Mutating a nanobody against an Smr/MutS family protein

The target was an Smr/MutS family protein from the Terrabacteria group, possibly a single domain of it: MKKMHEDIFIKNYPTLDLHGYDRDTASLIVNEFISDNHKLQNHNLVIIHGIGSGIVRKAVYETLLANELVLEYKLHNYNLGMTIVKIK

The starting nanobody, numbered sequentially along its chain, was: EVQLLESGGGEVQPGGSLRLSCAASGFTSTISTDSWYRQAPGKQREWVSTISPSGSIHYAESVKGRFTISRDNAKNTLYLQMSSLRAEDTAVYYCAKRVIELLPGGWLRPRRYWGQGTLVTVKP

A model of the two together, with the target as the first chain:
């Protein structure tokens, strides 16, 4: 019940789609996205990194680990190309 | 109880070398981003070098070519080999470790830990 409720709200979160970006560009864009949404007081975000070879996902996860504004993050339960991020 | 303990600081002549160590204990995960920072008297703490979980290495421009970061995961120890030391390298050096804490519901929370620091003095 709570997880289905959260899935409904995810559609309204600010979303960054990283399809077509390389590893270094993805890291830069993720940090800009987080900084911008922190300033806007948007605390729940979605990052679409795809499934593929996992290179972009790995870059996203290393970026999230390093960013001081990130509180928590989680791979979506059913869409493995998508990560939900909570920020300050 | 988690702990980071720096060692290897001391006094050295200009052009000299030192090797800093940071021993980690009490951590249950070996997946981390490990970093060195330094703080000179009267200045803000500044980043020196980082090694990512994947092993990617980065340096501040001021130390590039003179300092080498390395990590021994089996010993849970981070190193900083410092060469060609200059007076401006005088500072308290800190190690930092960011690890992932797994929370209920599959959430991942980054946590950063700091050591107490080790003093490096490069004599005039």
């Amino acid at each position: 019940m709570k997880k289905m409720h959260e899935d409904i709200f995810i559609k309204n979160y600010p979303t960054l789609d990283l399809h077509g970006y390389d590893r270094d560009t993805a890291s830069l864009i993720v940090n800009e996205f987080i900084s911008d949404n922190h300033k806007l007081q948007n605390h729940n975000l979605v990052i679409i990194h795809g499934i593929g070879s996992g290179i972009v996902r790995k870059a996203v996860y290393e970026t999230l680990l390093a960013n001081e504004l990130v509180l928590e993050y989680k791979l979506h339960n059913y869409n493995l190309g998508m990560t939900i991020v909570k920020i300050k | 109880e988690v702990q980071l303990l720096e060692s290897g600081g001391g006094e050295v002549q200009p052009g000299g070398s030192l090797r800093l160590s940071c021993a980690a204990s009490g951590f249950t995960s070996t997946i981390s981003t490990d970093s060195w920072y330094r703080q000179a008297p009267g200045k803000q703490r500044e980043w020196v070098s980082t090694i990512s979980p994947s092993g990617s290495i980065h340096y501040a421009e001021s130390v590039k070519g003179r300092f080498t970061i390395s990590r021994d995961n089996a010993k849970n120890t981070l190193y900083l080999q410092m060469s060609s030391l200059r007076a401006e390298d005088t500072a308290v050096y800190y190690c930092a470790k960011r690890v992932i804490e797994l929370l209920p519901g599959g959430w991942l929370r980054p946590r950063r830990y700091w050591g107490q620091g080790t003093l490096v003095t490069v004599k005039p």

Every structure and every effect on binding came from computed models of the complex, and none was measured.

We began with W107Y, in the binder's CDR3. The tryptophan lay across five target residues, E72, Y73, K74, I84 and K86. The mutant ranked lower than the starting design, so W107 stayed. Tyrosine kept only the contact with K74, which suggested that its smaller ring covered less of this patch and that nothing else in this variant made up the difference.

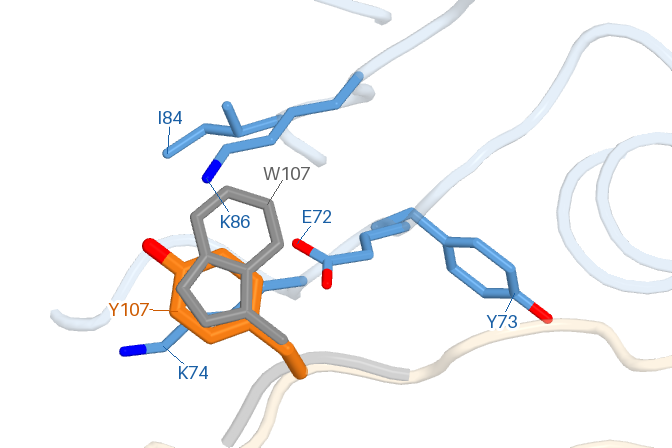
W107Y is shown near target E72, Y73, K74, I84 and K86, with the old side chain in gray, the new one in orange and target residues in blue. In every panel, a dashed line is a polar contact in that particular model; the discussion ignores those that don't recur across predictions.

The second step paired L103G with L108P, both in CDR3. Binder L103 rested against target E72, while L108 touched target Y61 and Y73 and shared a backbone-to-backbone hydrogen bond with Y73. The pair was predicted to be severely damaging and was dropped. The models no longer placed the binder reliably, so there were no new contacts to read. Proline lacks an amide hydrogen and restricts the backbone, so it may have upset the pairing with the target strand, while glycine may have loosened the loop. Either could have been responsible.

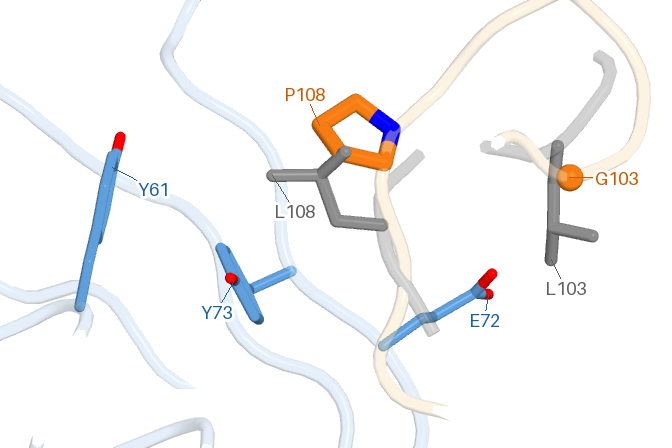
L103G and L108P are shown with target Y61, E72 and Y73.

Next came L108E together with R112N. These replaced the same leucine at target Y61 and Y73, and a CDR3 arginine that formed a salt bridge with target E68. This variant ranked lower and was set aside, and again its position on the target was uncertain. A charged glutamate could plausibly be a poor substitute for leucine against two aromatic rings, but this step alone could not separate that from the removal of the arginine.

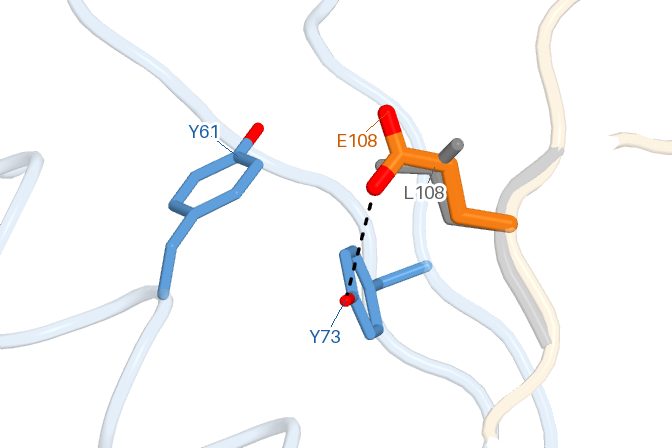
L108E appears beside target Y61 and Y73.

G106N changed a CDR3 glycine that only brushed target Y73 and K74. It was predicted to be tolerated, with no gain, and the glycine remained. Asparagine stayed just as marginal to the interface, so its amide apparently found little to interact with.

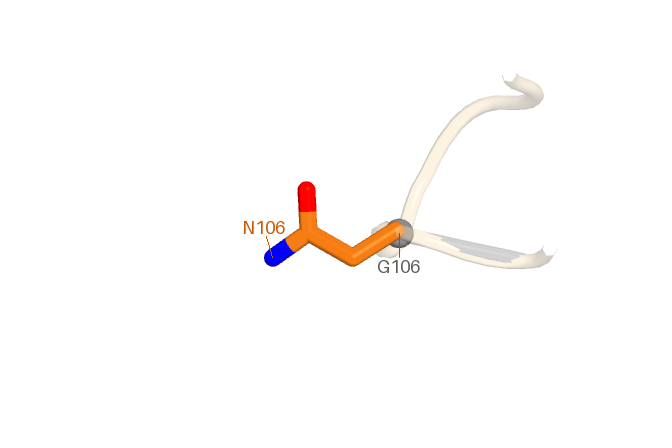
G106N is shown alone, with no target residue close enough to be drawn.

Over in CDR1, T33V altered a threonine that grazed target L65. The mutant ranked far higher and became the working design. Valine now sat against both L65 and A66 on the target helix. Threonine and valine have nearly the same shape, but valine carries a methyl group in place of the hydroxyl. The likely explanation was that a nonpolar patch, with no side chain to satisfy a hydroxyl, now faced a fully nonpolar partner.

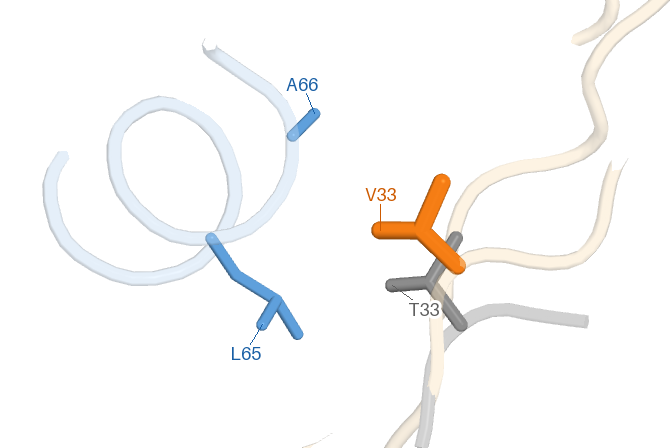
T33V is shown with target L65 and A66.

With V33 in place, I100P and L102P put two prolines into CDR3. Binder I100 lay against target L65 and Y73, whereas L102 had no consistent partner on the target. Together they were predicted to improve binding, and both joined the working design. P100 kept the contact with L65 but not Y73, and P102 still made no lasting contact. The contacts therefore did not explain the gain. Proline may have helped hold the loop in its bound shape, though this step could not say which one mattered.

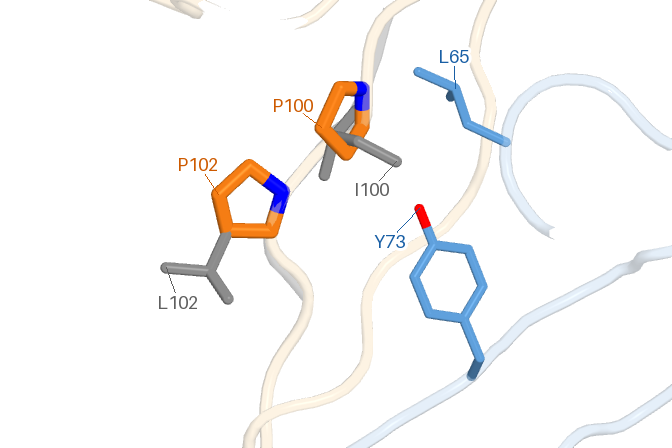
I100P and L102P appear with target L65 and Y73.

V99A shortened a neighboring CDR3 residue that had only a glancing contact with target L65. It was predicted to impair binding, and the valine was kept. Alanine touched L65 just as lightly, but farther along the loop, binder R109 stopped resting against target E72. That distant change suggested that the valine helped support the conformation of CDR3.

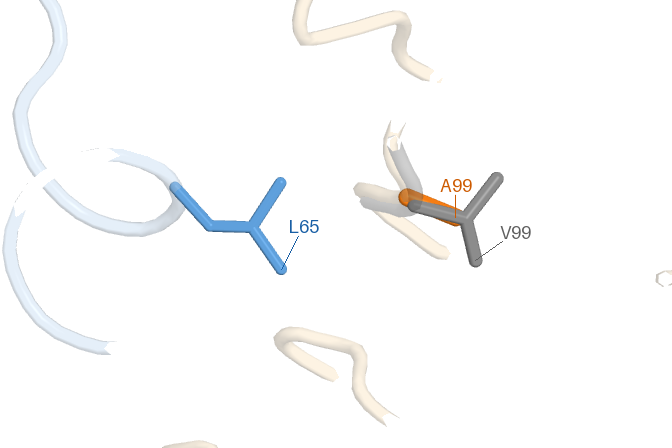
V99A is shown beside target L65.

R112N then returned on its own, replacing the arginine paired with target E68. The ranking was essentially unchanged, and the working design kept R112. Asparagine made no persistent contact, and binder R98 lost its salt bridge to E68 as well. These charge pairs seemed to contribute little, as often happens where water competes for them. In hindsight, this made L108E the likelier cause of the earlier setback with R112N, although the surrounding design had since changed.

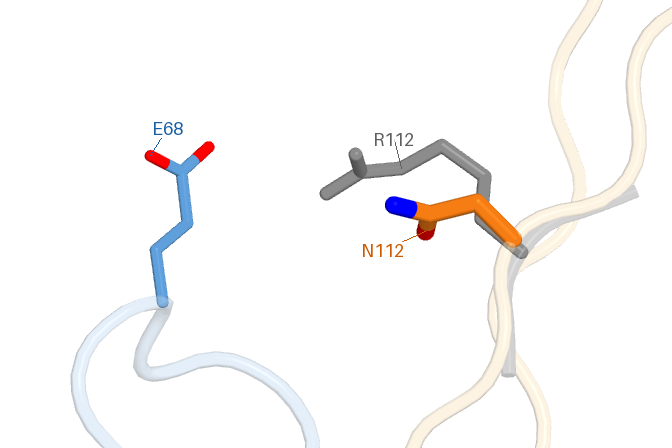
R112N is shown with target E68.

P100I put isoleucine back in place of the proline lying on target L65, leaving binder P102 as it was. The reversion ranked lower, so P100 stayed. Isoleucine again reached both L65 and Y73 on the target, a reminder that touching more residues need not help. This step isolated a predicted benefit of proline over isoleucine at position 100, perhaps because it suited the local backbone or fitted more easily.

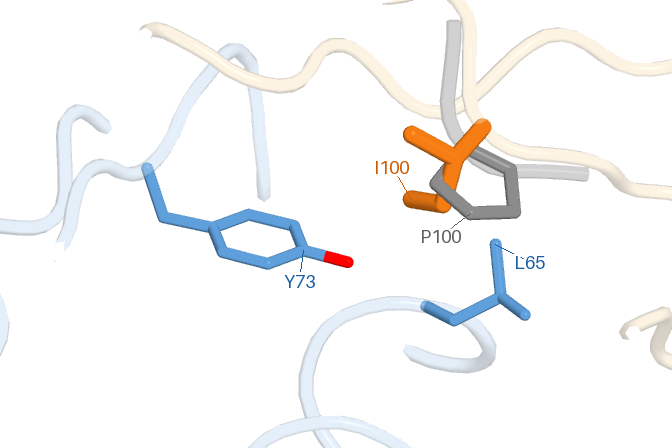
P100I appears with target L65 and Y73.

R109G removed a CDR3 side chain that both leaned on target E72 and formed a salt bridge with it. The mutation was predicted to be tolerated, but was not carried forward. Glycine was left with only a faint contact to target L71. Here was another charge pair that appeared dispensable, unless the added backbone freedom offset its loss.

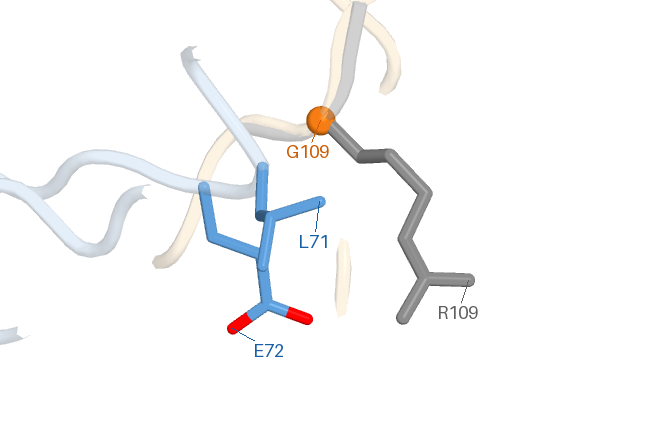
R109G is shown with target L71 and E72.

P100V exchanged the proline against target L65 for a small branched residue. It ranked about level with the working design, which stayed as it was. Valine only skimmed target L65 and Y73. Since it matched proline where the slightly larger isoleucine had not, size may have mattered here more than the rigidity of the ring.

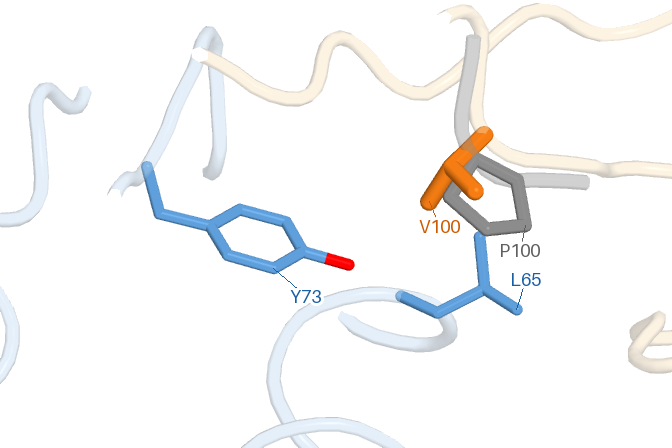
P100V is shown near target L65 and Y73.

The following step combined G105S and W107S. Binder G105 made a backbone hydrogen bond to target K74, and W107 still covered target E72, Y73, K74, I84 and K86. The pair was predicted to be tolerated, and neither mutation was adopted. S105 kept the hydrogen bond, S107 touched only E72, and binder R109 no longer lay against E72. The contacts did not explain why so much could be lost here when W107Y had ranked lower. S105 or the mutations gathered since might have compensated, but the tryptophan was evidently not required in every setting.

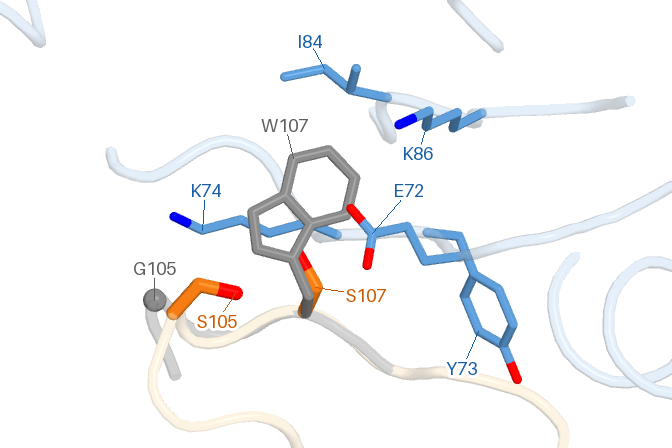
G105S and W107S appear with target E72, Y73, K74, I84 and K86.

S32D and R109Y changed two loops at once. In CDR1, S32 sat at the fringe of target L65, and in CDR3, R109 lay along target E72 in a salt bridge. This combination ranked far lower and was discarded. Aspartate remained in slight contact with L65, and tyrosine scarcely reached target L71. Because glycine had been tolerated at 109, the lost salt bridge was unlikely to be the whole story. A charge near the nonpolar patch, a bulky ring at 109, or both could have done the damage.

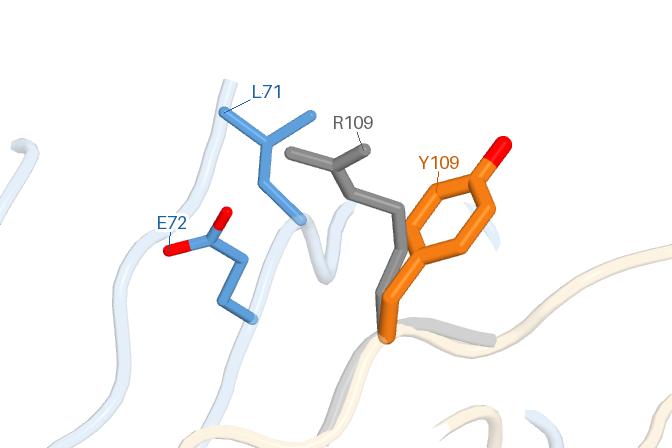
R109Y is shown with target L71 and E72.

P100A placed a still smaller residue where proline met target L65. The ranking hardly moved, and proline was retained. Like valine, alanine made only light contact with target L65 and Y73. That strengthened the inference that this position suited compact side chains and did not depend on extensive packing.

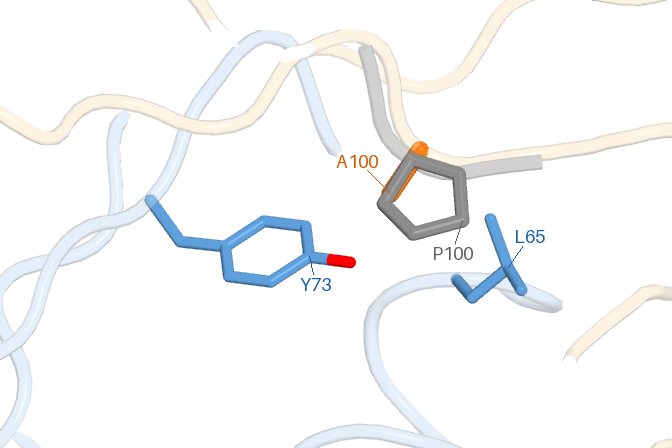
P100A appears beside target L65 and Y73.

L103I swapped the CDR3 leucine resting on target E72 for its isomer. Predicted binding was about the same, so the leucine stayed. Isoleucine made the same contact, suggesting that this spot was indifferent to where the side chain branched.

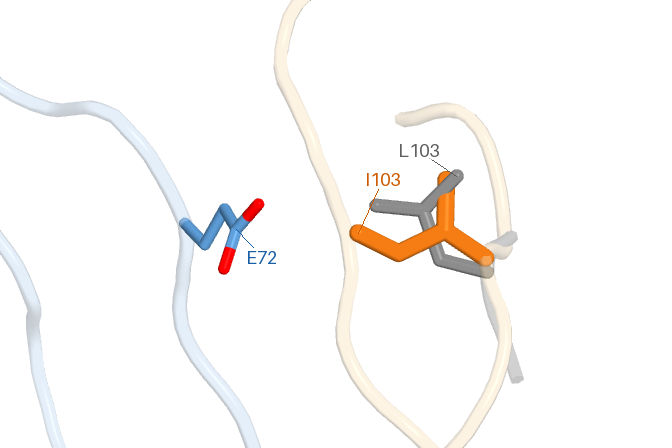
L103I is shown with target E72.

G106W put the largest side chain in place of the glycine bordering target Y73 and K74. It was predicted to be tolerated and left the working design unchanged. Even tryptophan hardly engaged those two residues. Taken with the asparagine result, this implied that side chains at 106 pointed mostly away from the target.

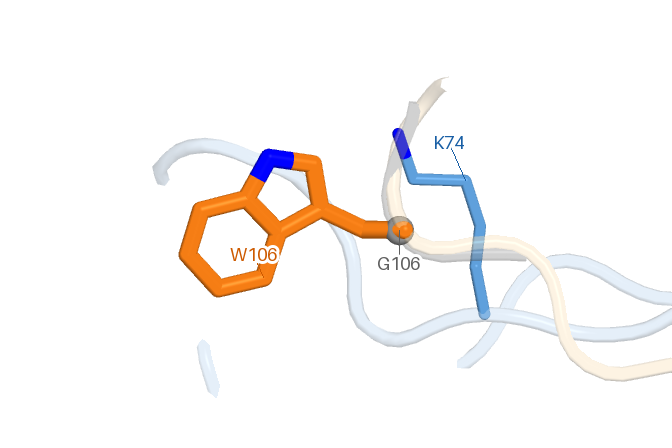
G106W is shown near target K74.

In CDR2, S52L replaced a serine that had no regular contact with the target. The mutation was predicted to be advantageous and entered the working design. Leucine reached target E62, and binder S54 regained two hydrogen bonds to E62, one through its backbone, that had been present at the start. Meanwhile, binder R109 lost its packing on target E72 but kept the salt bridge. Glutamate has a nonpolar stem beneath its charge, and leucine probably lay along it, steadying CDR2 against the helix.

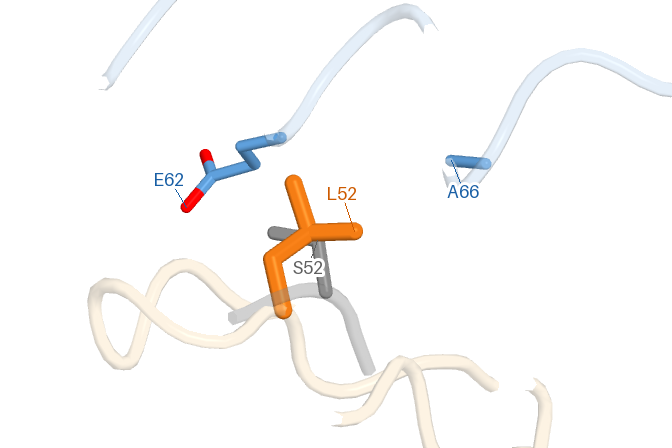
S52L appears with target E62 and A66.

S32R brought a long, positive side chain to the CDR1 position where serine lightly touched target L65. It ranked lower, and the serine was kept. Arginine gained no firmer contact with L65, and binder R98 lost a hydrogen bond to the backbone of target N67. The arginine may have disturbed the neighboring CDR3. A preference for a small, neutral residue would also fit the S32D result, though that mutation was never tested alone.

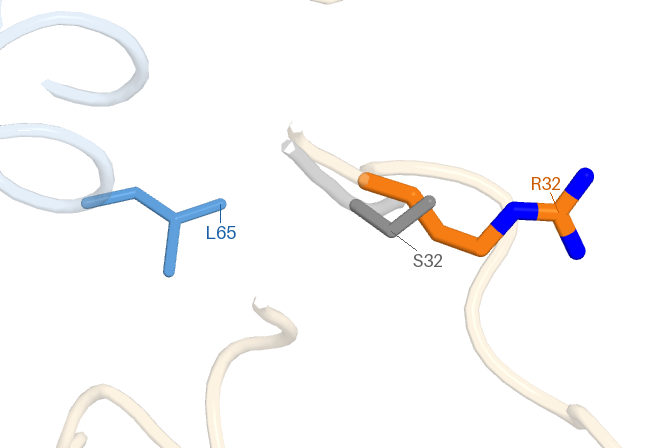
S32R is shown beside target L65.

The best design overall carried T33V, S52L, I100P and L102P. It ranked far higher than the starting nanobody, and its interface was predicted with confidence.

Its sequence was: EVQLLESGGGEVQPGGSLRLSCAASGFTSTISVDSWYRQAPGKQREWVSTILPSGSIHYAESVKGRFTISRDNAKNTLYLQMSSLRAEDTAVYYCAKRVPEPLPGGWLRPRRYWGQGTLVTVKP

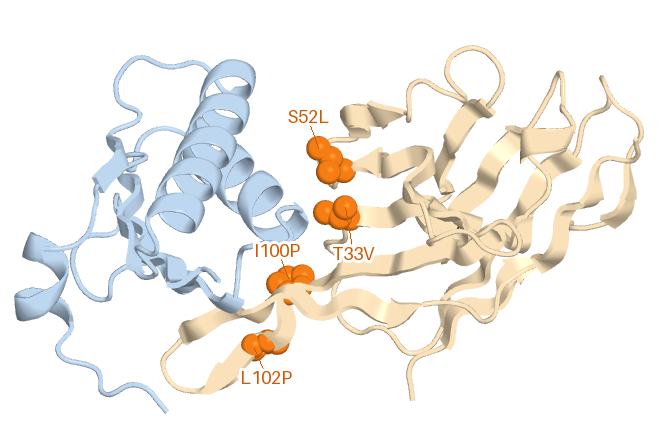
The whole final complex is shown with the target in pale blue, the binder in pale orange and the side chains that differ from the start as orange spheres.

So what did this target want from a binder? On its helix, the predictions favored nonpolar cover for L65 and A66, above all from a valine at binder position 33, with binder R98, P100 and P110 also gathered around L65. Position 100 did best with a compact residue, whether proline, valine or alanine. At target E62, they favored leucine at binder position 52, alongside packing from P53 and hydrogen bonds from S54. Along the target strand, they favored keeping binder L108 with its backbone paired to target Y73, and leucine or isoleucine at 103. Tryptophan was preferred to tyrosine at 107, although serine was tolerated there in company with S105.

The predictions were largely indifferent to the substitutions at binder position 106 and to losing the salt bridge of either R109 or R112. They argued against a hydroxyl at 33, alanine at 99, isoleucine at 100 and arginine at 32. On the less certain evidence of paired mutations, they also discouraged proline or glutamate at 108, glycine at 103, aspartate at 32 and tyrosine at 109.